Replacements in an antibody Fv against an AraC family regulator

The target is an AraC family transcriptional regulator from Enterobacterales, possibly a single domain of it.

Target sequence: MRRMFLRYTGKTPKEYYLDARLDLALSLLKQQGNSVGEVADTLNFFDSFHFSKAFKHKFGYAPSAVLKNTDQHPTDASPHN

Starting Fv, with heavy chain (HC) and light chain (LC) each numbered sequentially: VH: QVQLQQSGGGLVQPGGSMKIFCAASGFDLDNNAIDWVRQSPEKGLEWVAEIYFMNGTVETYYAESVKGRFTITRDDSKSRMSLQMNSLRAEDTGIYYCSGPEGFTSYWGQGTTVTVSS VL: DIQLTQTPLSLPVSLGDQASISCRSSQSLNYNNGKAFLHWYLQKPGQSPKLLIYKVSNRASGVPDRFSGSGSGTDFTLKISSVEAEDLGVYFCSQGNDDRTFGGGTKLEIK

The two are predicted to dock like this:
Amino acid sequence: MRRMFLRYTGKTPKEYYLDARLDLALSLLKQQGNSVGEVADTLNFFDSFHFSKAFKHKFGYAPSAVLKNTDQHPTDASPHN
Amino acid sequence: QVQLQQSGGGLVQPGGSMKIFCAASGFDLDNNAIDWVRQSPEKGLEWVAEIYFMNGTVETYYAESVKGRFTITRDDSKSRMSLQMNSLRAEDTGIYYCSGPEGFTSYWGQGTTVTVSS
Amino acid sequence: DIQLTQTPLSLPVSLGDQASISCRSSQSLNYNNGKAFLHWYLQKPGQSPKLLIYKVSNRASGVPDRFSGSGSGTDFTLKISSVEAEDLGVYFCSQGNDDRTFGGGTKLEIK
């Protein structure tokens, strides 16, 4: 199963599971009323320390940055320098 | 069955160096973290460092008290991590534990004593 | 850096007593109303620490229901409803928000 799964997805089952959790985390953070800690808890992370590092590693920005960008245009990631 | 087997440690002079080891078995390291936590009578339990295995890459994190002096590396034997400790000070004396995976089933090694003394 | 202060430092008990251990943080640990990443560990004599309670009130696997955790914000409590001999040791609280810190420990020991 592991070798076959890797051929189809380019990931081990373990990598895919974490990757899927982080994709769901992004979706949940875009929804109104969810905090970073609540999303981390919902997705069964032990604490926000590990969640935030894994999220930033995958997406290149902290989970809190998603909360700022969902106010007006959820799909608009217009960074101001 | 999950096990964290520790090795190394002992007596070292101030300014010296030492490497200690943590061998993990019974779980996949991918998408997990292994922490180093030390224990002393003066400070109790103190987080020292972490190695986090993220989608085929690793990231390491260090407490300010050890940053620049301590380095976690993965042994080429694949199941063993090491903590290289340089420029050791008396306040680094303690029992060093490795712990992981996933915090919910927090497994801790048996501990390795590091004594920094003249 | 979030400091955790445990009281008491030492808690002498007789077997069968109720015990209560306090952990106070230097700042609020809440990520939601009544929810925090605050955990409890037990270190029995001669052993490594083991997880006892996670996220304030959830018992780790195999932990008996005489252990309960509560609290929010800056004040957290671990209670043991009836102390047994295997409960003796040092209890530590810990938190995992932006950093990881531990309380100083509370030794549960026989009077």

Every binding verdict rests on a predicted interface, so structures and outcomes alike are computed, not measured.

The first variant carries LC Ala36Tyr, at a CDR-L1 position with no steady contact to the target. Swapped into the starting design, which serves as the baseline, the replacement impairs predicted binding. The model cannot place the variant with confidence, so no contacts explain the loss. The large ring may disturb the surrounding loop. The alanine stays.

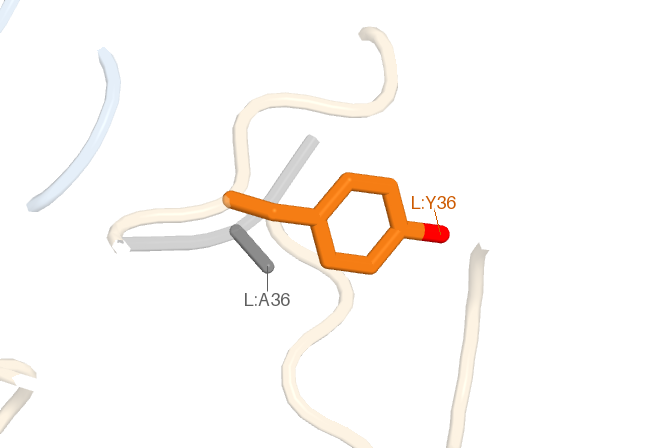
LC Ala36Tyr, with no target residue near enough to draw; close-ups show the old side chain in gray, the new one in orange and target residues in blue. Each close-up shows one of several predicted models, with close polar atoms joined by dashes; only those that persist from model to model count as bonds in the text.

LC Lys55Met alters a CDR-L2 lysine that forms a salt bridge with target Asp41, hydrogen bonds to the backbone of Phe45 and lies against Phe46. Our model estimates that the replacement greatly diminishes binding. No reliable pose emerges. Methionine has a similar reach but offers neither a positive charge nor a hydrogen bond donor, so the polar tip of the lysine is probably what matters. The baseline keeps it.

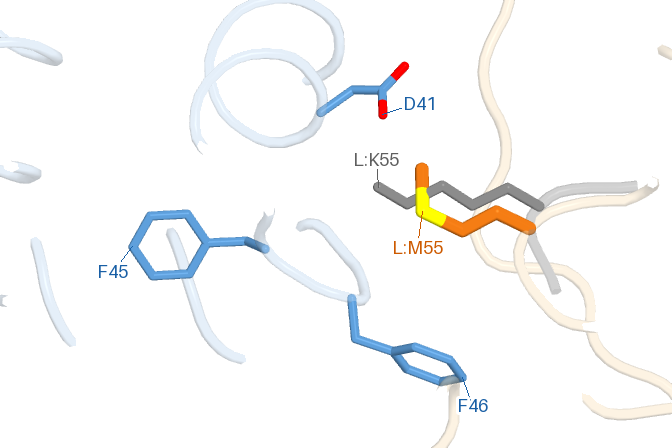
LC Lys55Met, laid onto the baseline pose, with target Asp41, Phe45 and Phe46.

HC Tyr52Ser and HC Met54Leu come together in CDR-H2. The tyrosine rests on target His50 and Ala54, and the methionine on target Lys53, Ala54 and His57. Once both are made, the predicted interaction is strengthened. HC Ser52 only grazes target His50 and His57, while HC Leu54 settles among target Leu18, Asp19, Leu22, His57 and Lys58. HC Asn55 gains a hydrogen bond to target Asp19, and HC Thr105 meets target Phe46, though HC Phe104 leaves target Asn44. Removing the ring may let the loop shift and bring its leucine to the target's leucines, but neither replacement can be credited alone. Both enter the baseline.

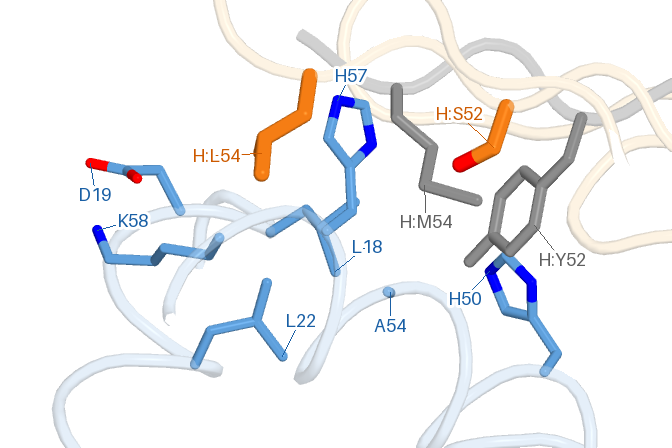
HC Tyr52Ser and HC Met54Leu with target Leu18, Asp19, Leu22, His50, Ala54, His57 and Lys58.

HC Asn31Phe changes a CDR-H1 residue that lies against target Tyr17 and Leu18. The modelled grip of this variant loosens. The phenylalanine finds no lasting contact with the target. Although those neighbours might seem to invite a hydrophobic partner, the ring may be too bulky to sit where the short polar side chain does. The variant is dropped.

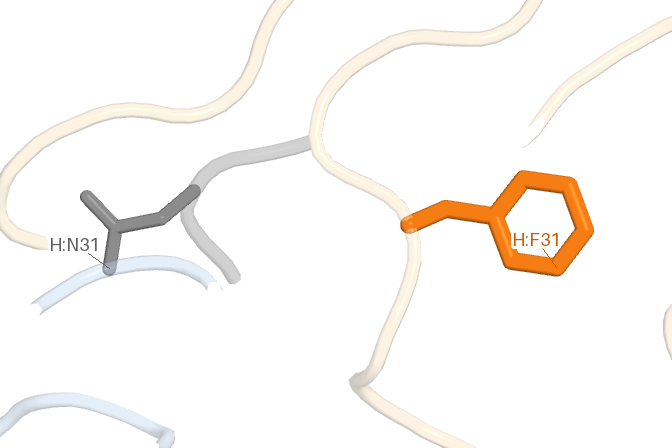
HC Asn31Phe, with the earlier binder laid onto the new pose and no target residue near enough to draw.

LC Asn97Glu falls in CDR-L3, where the asparagine makes a backbone-to-backbone hydrogen bond with target Phe49. Placed in the baseline, it impairs predicted binding. The glutamate only brushes target Ser48 and Phe49, and neighbouring LC Gly96 loses one hydrogen bond to target Ser48. HC Glu59 gains one to target His57. A side chain can evidently influence backbone contacts, perhaps here by shifting the loop or by adding negative charge near target Asp47. The asparagine remains.

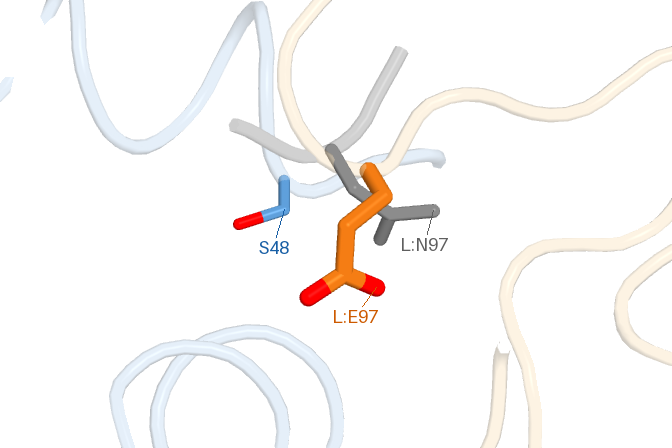
LC Asn97Glu with target Ser48.

LC Tyr54Asp replaces a framework tyrosine that presses on target Phe46. The model estimates diminished binding. The aspartate hardly reaches Phe46, and a short, charged group is probably a poor substitute for a broad ring beside this hydrophobic side chain. The baseline is unchanged.

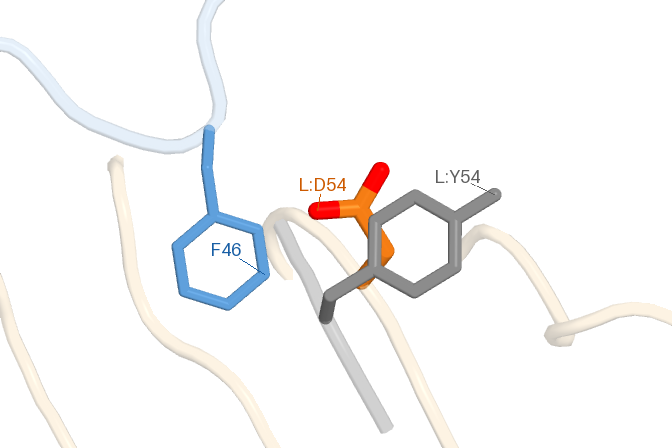
LC Tyr54Asp with target Phe46.

HC Thr105Leu alters a CDR-H3 residue that also touches target Phe46. With it in place, the predicted interaction is severely undermined. The leucine holds no steady contact with the target, despite being more hydrophobic. One lost contact hardly explains so large a drop, and the compact threonine may also help shape the loop. It stays.

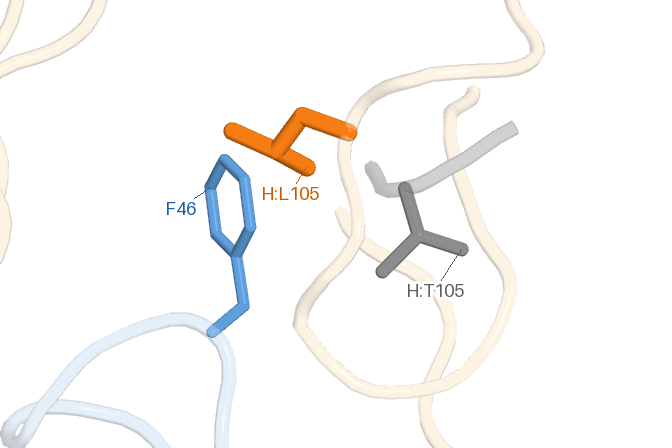
HC Thr105Leu with target Phe46.

HC Leu54Phe is paired with LC Gly96Ile. The leucine sits among target Leu18, Asp19, Leu22, His57 and Lys58, and the CDR-L3 glycine hydrogen bonds through its backbone to target Ser48 and Phe49. The predicted grip of this variant loosens sharply, and the model finds no dependable pose. Both replacements add bulk at close contacts, so either could be responsible. Neither is kept.

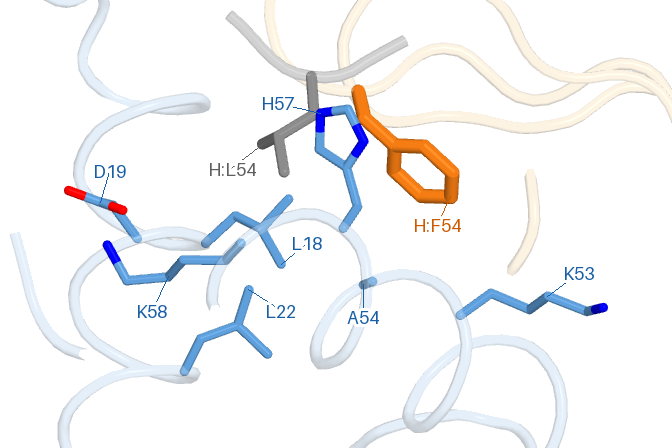
HC Leu54Phe with target Leu18, Asp19, Leu22, Lys53, Ala54, His57 and Lys58.

LC Tyr31Asp changes a CDR-L1 tyrosine that covers target Gly37, Glu38 and Asp41 and hydrogen bonds to Asp41. Introduced into the baseline, it badly impairs predicted binding. The variant cannot be placed with confidence. The likely cost is twofold: the ring and its hydroxyl disappear, and a negative charge arrives beside two acidic target residues. The tyrosine is retained.

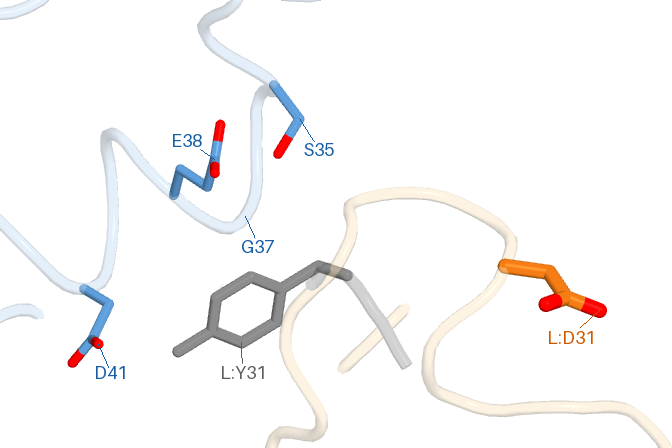
LC Tyr31Asp, laid onto the baseline pose, with target Ser35, Gly37, Glu38 and Asp41.

LC Arg100Met replaces a CDR-L3 arginine that forms a salt bridge with target Asp47 and leans on Phe49. Our model estimates that it boosts binding. The methionine lies against target Phe49 and His50. HC Asp35 gains a hydrogen bond to target His50, HC Ser52 gains one to target His57, and HC Trp47 meets target Lys53. Meanwhile HC Asn31, Glu102 and Thr105 lose their packing on target Leu18, His50 and Phe46, respectively. A flexible, nonpolar side chain may suit these aromatic neighbours well enough to outweigh the salt bridge, since burying a charge is costly. The replacement joins the baseline.

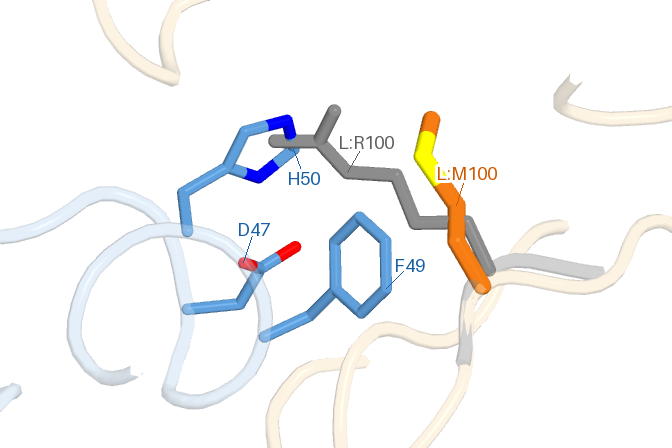
LC Arg100Met with target Asp47, Phe49 and His50.

LC Gly96Leu is made alone, at the glycine whose backbone bonds to target Ser48 and Phe49. Once it is made, the predicted interaction is greatly undermined. The leucine keeps the backbone-to-backbone bonds and adds packing on target Asp47 and Phe49. However, LC His39 loses both its contact with target Phe46 and its hydrogen bond to target Asp47, and HC Ser52 no longer rests on target His57. New contacts elsewhere, including a hydrogen bond from HC Glu50 to target His50, do not compensate. A side chain here probably crowds its neighbours, which would also fit the earlier variant with isoleucine. The glycine stays.

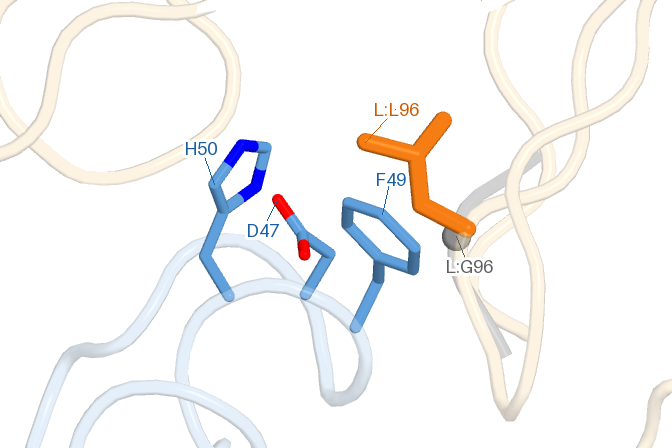
LC Gly96Leu with target Asp47, Phe49 and His50.

HC Pro101Leu alters a CDR-H3 proline that has no steady target contact. The modelled grip of the variant tightens. The leucine reaches target Phe46 and His50, HC Phe104 regains target Asn44, and HC Asn31 regains target Leu18. LC Lys55 gives up its contacts with target Phe45 and Phe46 but keeps its salt bridge. The leucine probably fills unused space beside the two rings, and losing the proline may also relax the loop. This variant becomes the baseline.

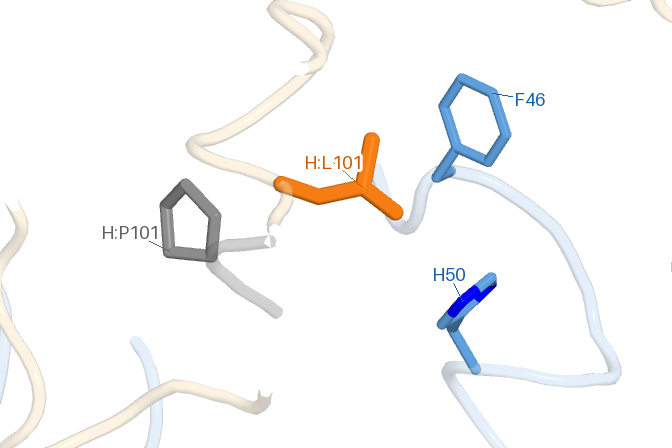
HC Pro101Leu with target Phe46 and His50.

HC Gly103Met comes with LC Gly96Lys. The CDR-H3 glycine only skims target Phe46, while the LC glycine makes the backbone bonds to target Ser48 and Phe49. Swapped into the baseline, the pair severely impairs predicted binding and yields no trustworthy pose. Crowding at LC position 96 would agree with the other variants there, but the share of each replacement is unknown. Both glycines remain.

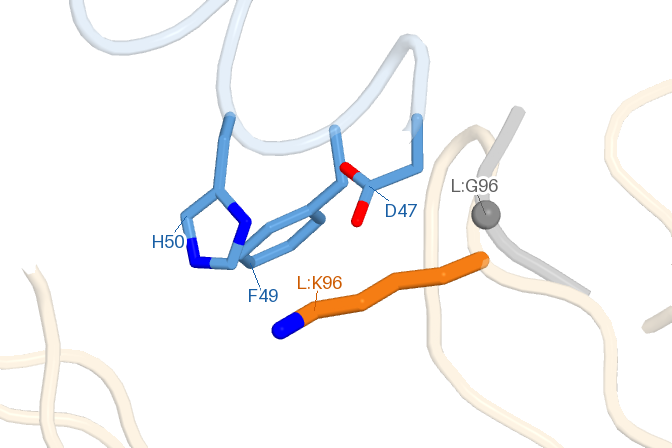
LC Gly96Lys with target Asp47, Phe49 and His50.

HC Asn31Asp is combined with LC Lys35Asn. The asparagine now lies against target Glu15 and Leu18, and the CDR-L1 lysine forms a salt bridge with target Asp41. The model estimates essentially no change in binding. HC Asp31 keeps both contacts, probably because, unlike phenylalanine, it preserves the asparagine's size. LC Asn35 loses steady contact with the target, and LC Tyr31 gains a backbone hydrogen bond to target Ser35. The lost salt bridge may be dispensable because LC Lys55 also pairs with target Asp41, though the two replacements could offset each other. Neither is carried forward.

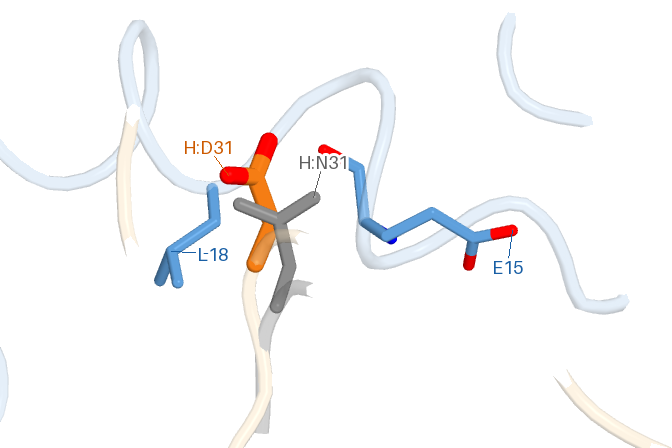
HC Asn31Asp with target Glu15 and Leu18.

LC Asn32Gly removes a CDR-L1 side chain that rests on target Glu38. With this replacement, the predicted interaction is preserved at about the baseline level. The glycine scarcely touches Glu38, suggesting that the contact contributes little. The baseline keeps the asparagine.

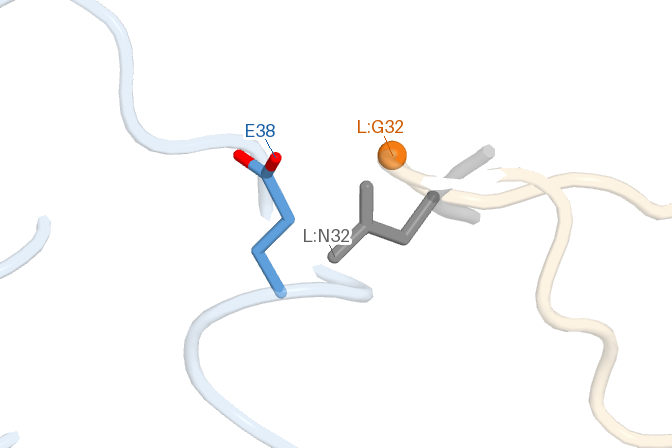
LC Asn32Gly with target Glu38.

HC Val58Ser changes a CDR-H2 residue in only glancing contact with target His57. The computed grip neither tightens nor loosens appreciably. The serine is just as marginal, and LC Tyr31 again picks up a backbone hydrogen bond to target Ser35. This side chain seems to have little role at the interface, and the replacement is not adopted.

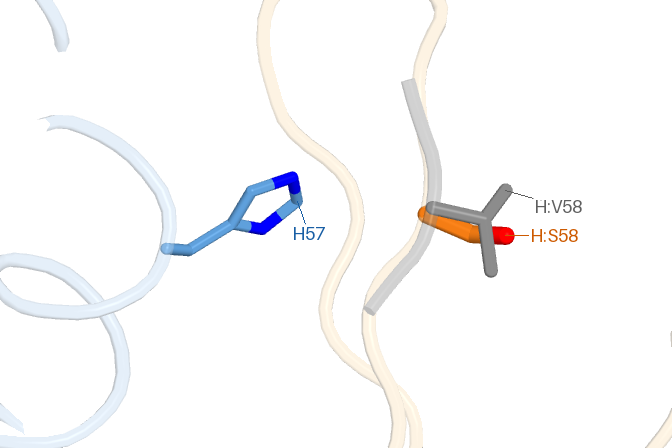
HC Val58Ser with target His57.

HC Asp30Tyr replaces a CDR-H1 aspartate that has no steady target contact in the baseline. Swapped in, it leaves predicted binding about the same. The tyrosine reaches target Glu15, but a ring against a charged side chain at the rim probably adds little. The aspartate stays.

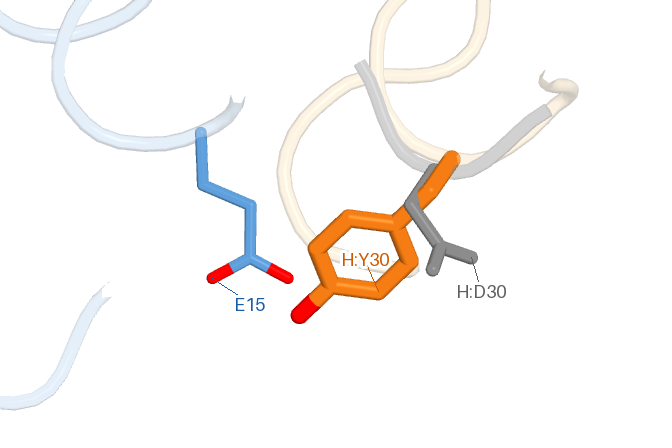
HC Asp30Tyr with target Glu15.

The best design overall carries HC Tyr52Ser, HC Met54Leu, HC Pro101Leu and LC Arg100Met. It is predicted to bind far better than the starting Fv, with a confidently modelled interface.

Final sequences: VH: QVQLQQSGGGLVQPGGSMKIFCAASGFDLDNNAIDWVRQSPEKGLEWVAEISFLNGTVETYYAESVKGRFTITRDDSKSRMSLQMNSLRAEDTGIYYCSGLEGFTSYWGQGTTVTVSS VL: DIQLTQTPLSLPVSLGDQASISCRSSQSLNYNNGKAFLHWYLQKPGQSPKLLIYKVSNRASGVPDRFSGSGSGTDFTLKISSVEAEDLGVYFCSQGNDDMTFGGGTKLEIK

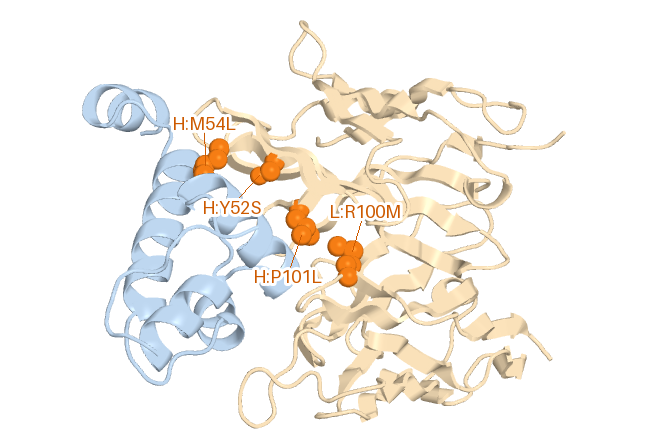
The final complex, with the target in pale blue, the binder in pale orange and side chains that differ from the start as orange spheres.

The predictions favor well-fitted hydrophobic and aromatic cover for target Phe46, Phe49 and His50. HC Leu101, HC Phe104, LC His39, LC Leu51 and LC Tyr54 surround target Phe46, with HC Leu101 also reaching target His50. HC Trp47 and LC Met100 meet target Phe49, where methionine is preferred to arginine even at the price of a salt bridge. Beside them, the backbone of target Ser48 and Phe49 pairs with CDR-L3, which fares best with glycine at LC 96 and asparagine at LC 97.

On one flank, target Asp41 calls for a positive charge at LC 55 and a hydrogen-bonding ring at LC 31. On the other, the predictions favor a small serine at HC 52 together with leucine at HC 54, facing target Leu18, Leu22 and His57. HC 30, HC 58 and LC 32 tolerate the replacements tried, without gain.

The predictions argue against acidic replacements at LC 31, 54 and 97, loss of the charge at LC 55, and added bulk at LC 36, LC 96, HC 31 and HC 105. Extra hydrophobic surface appears to help only where there is room for it and the surrounding loops can keep their fit.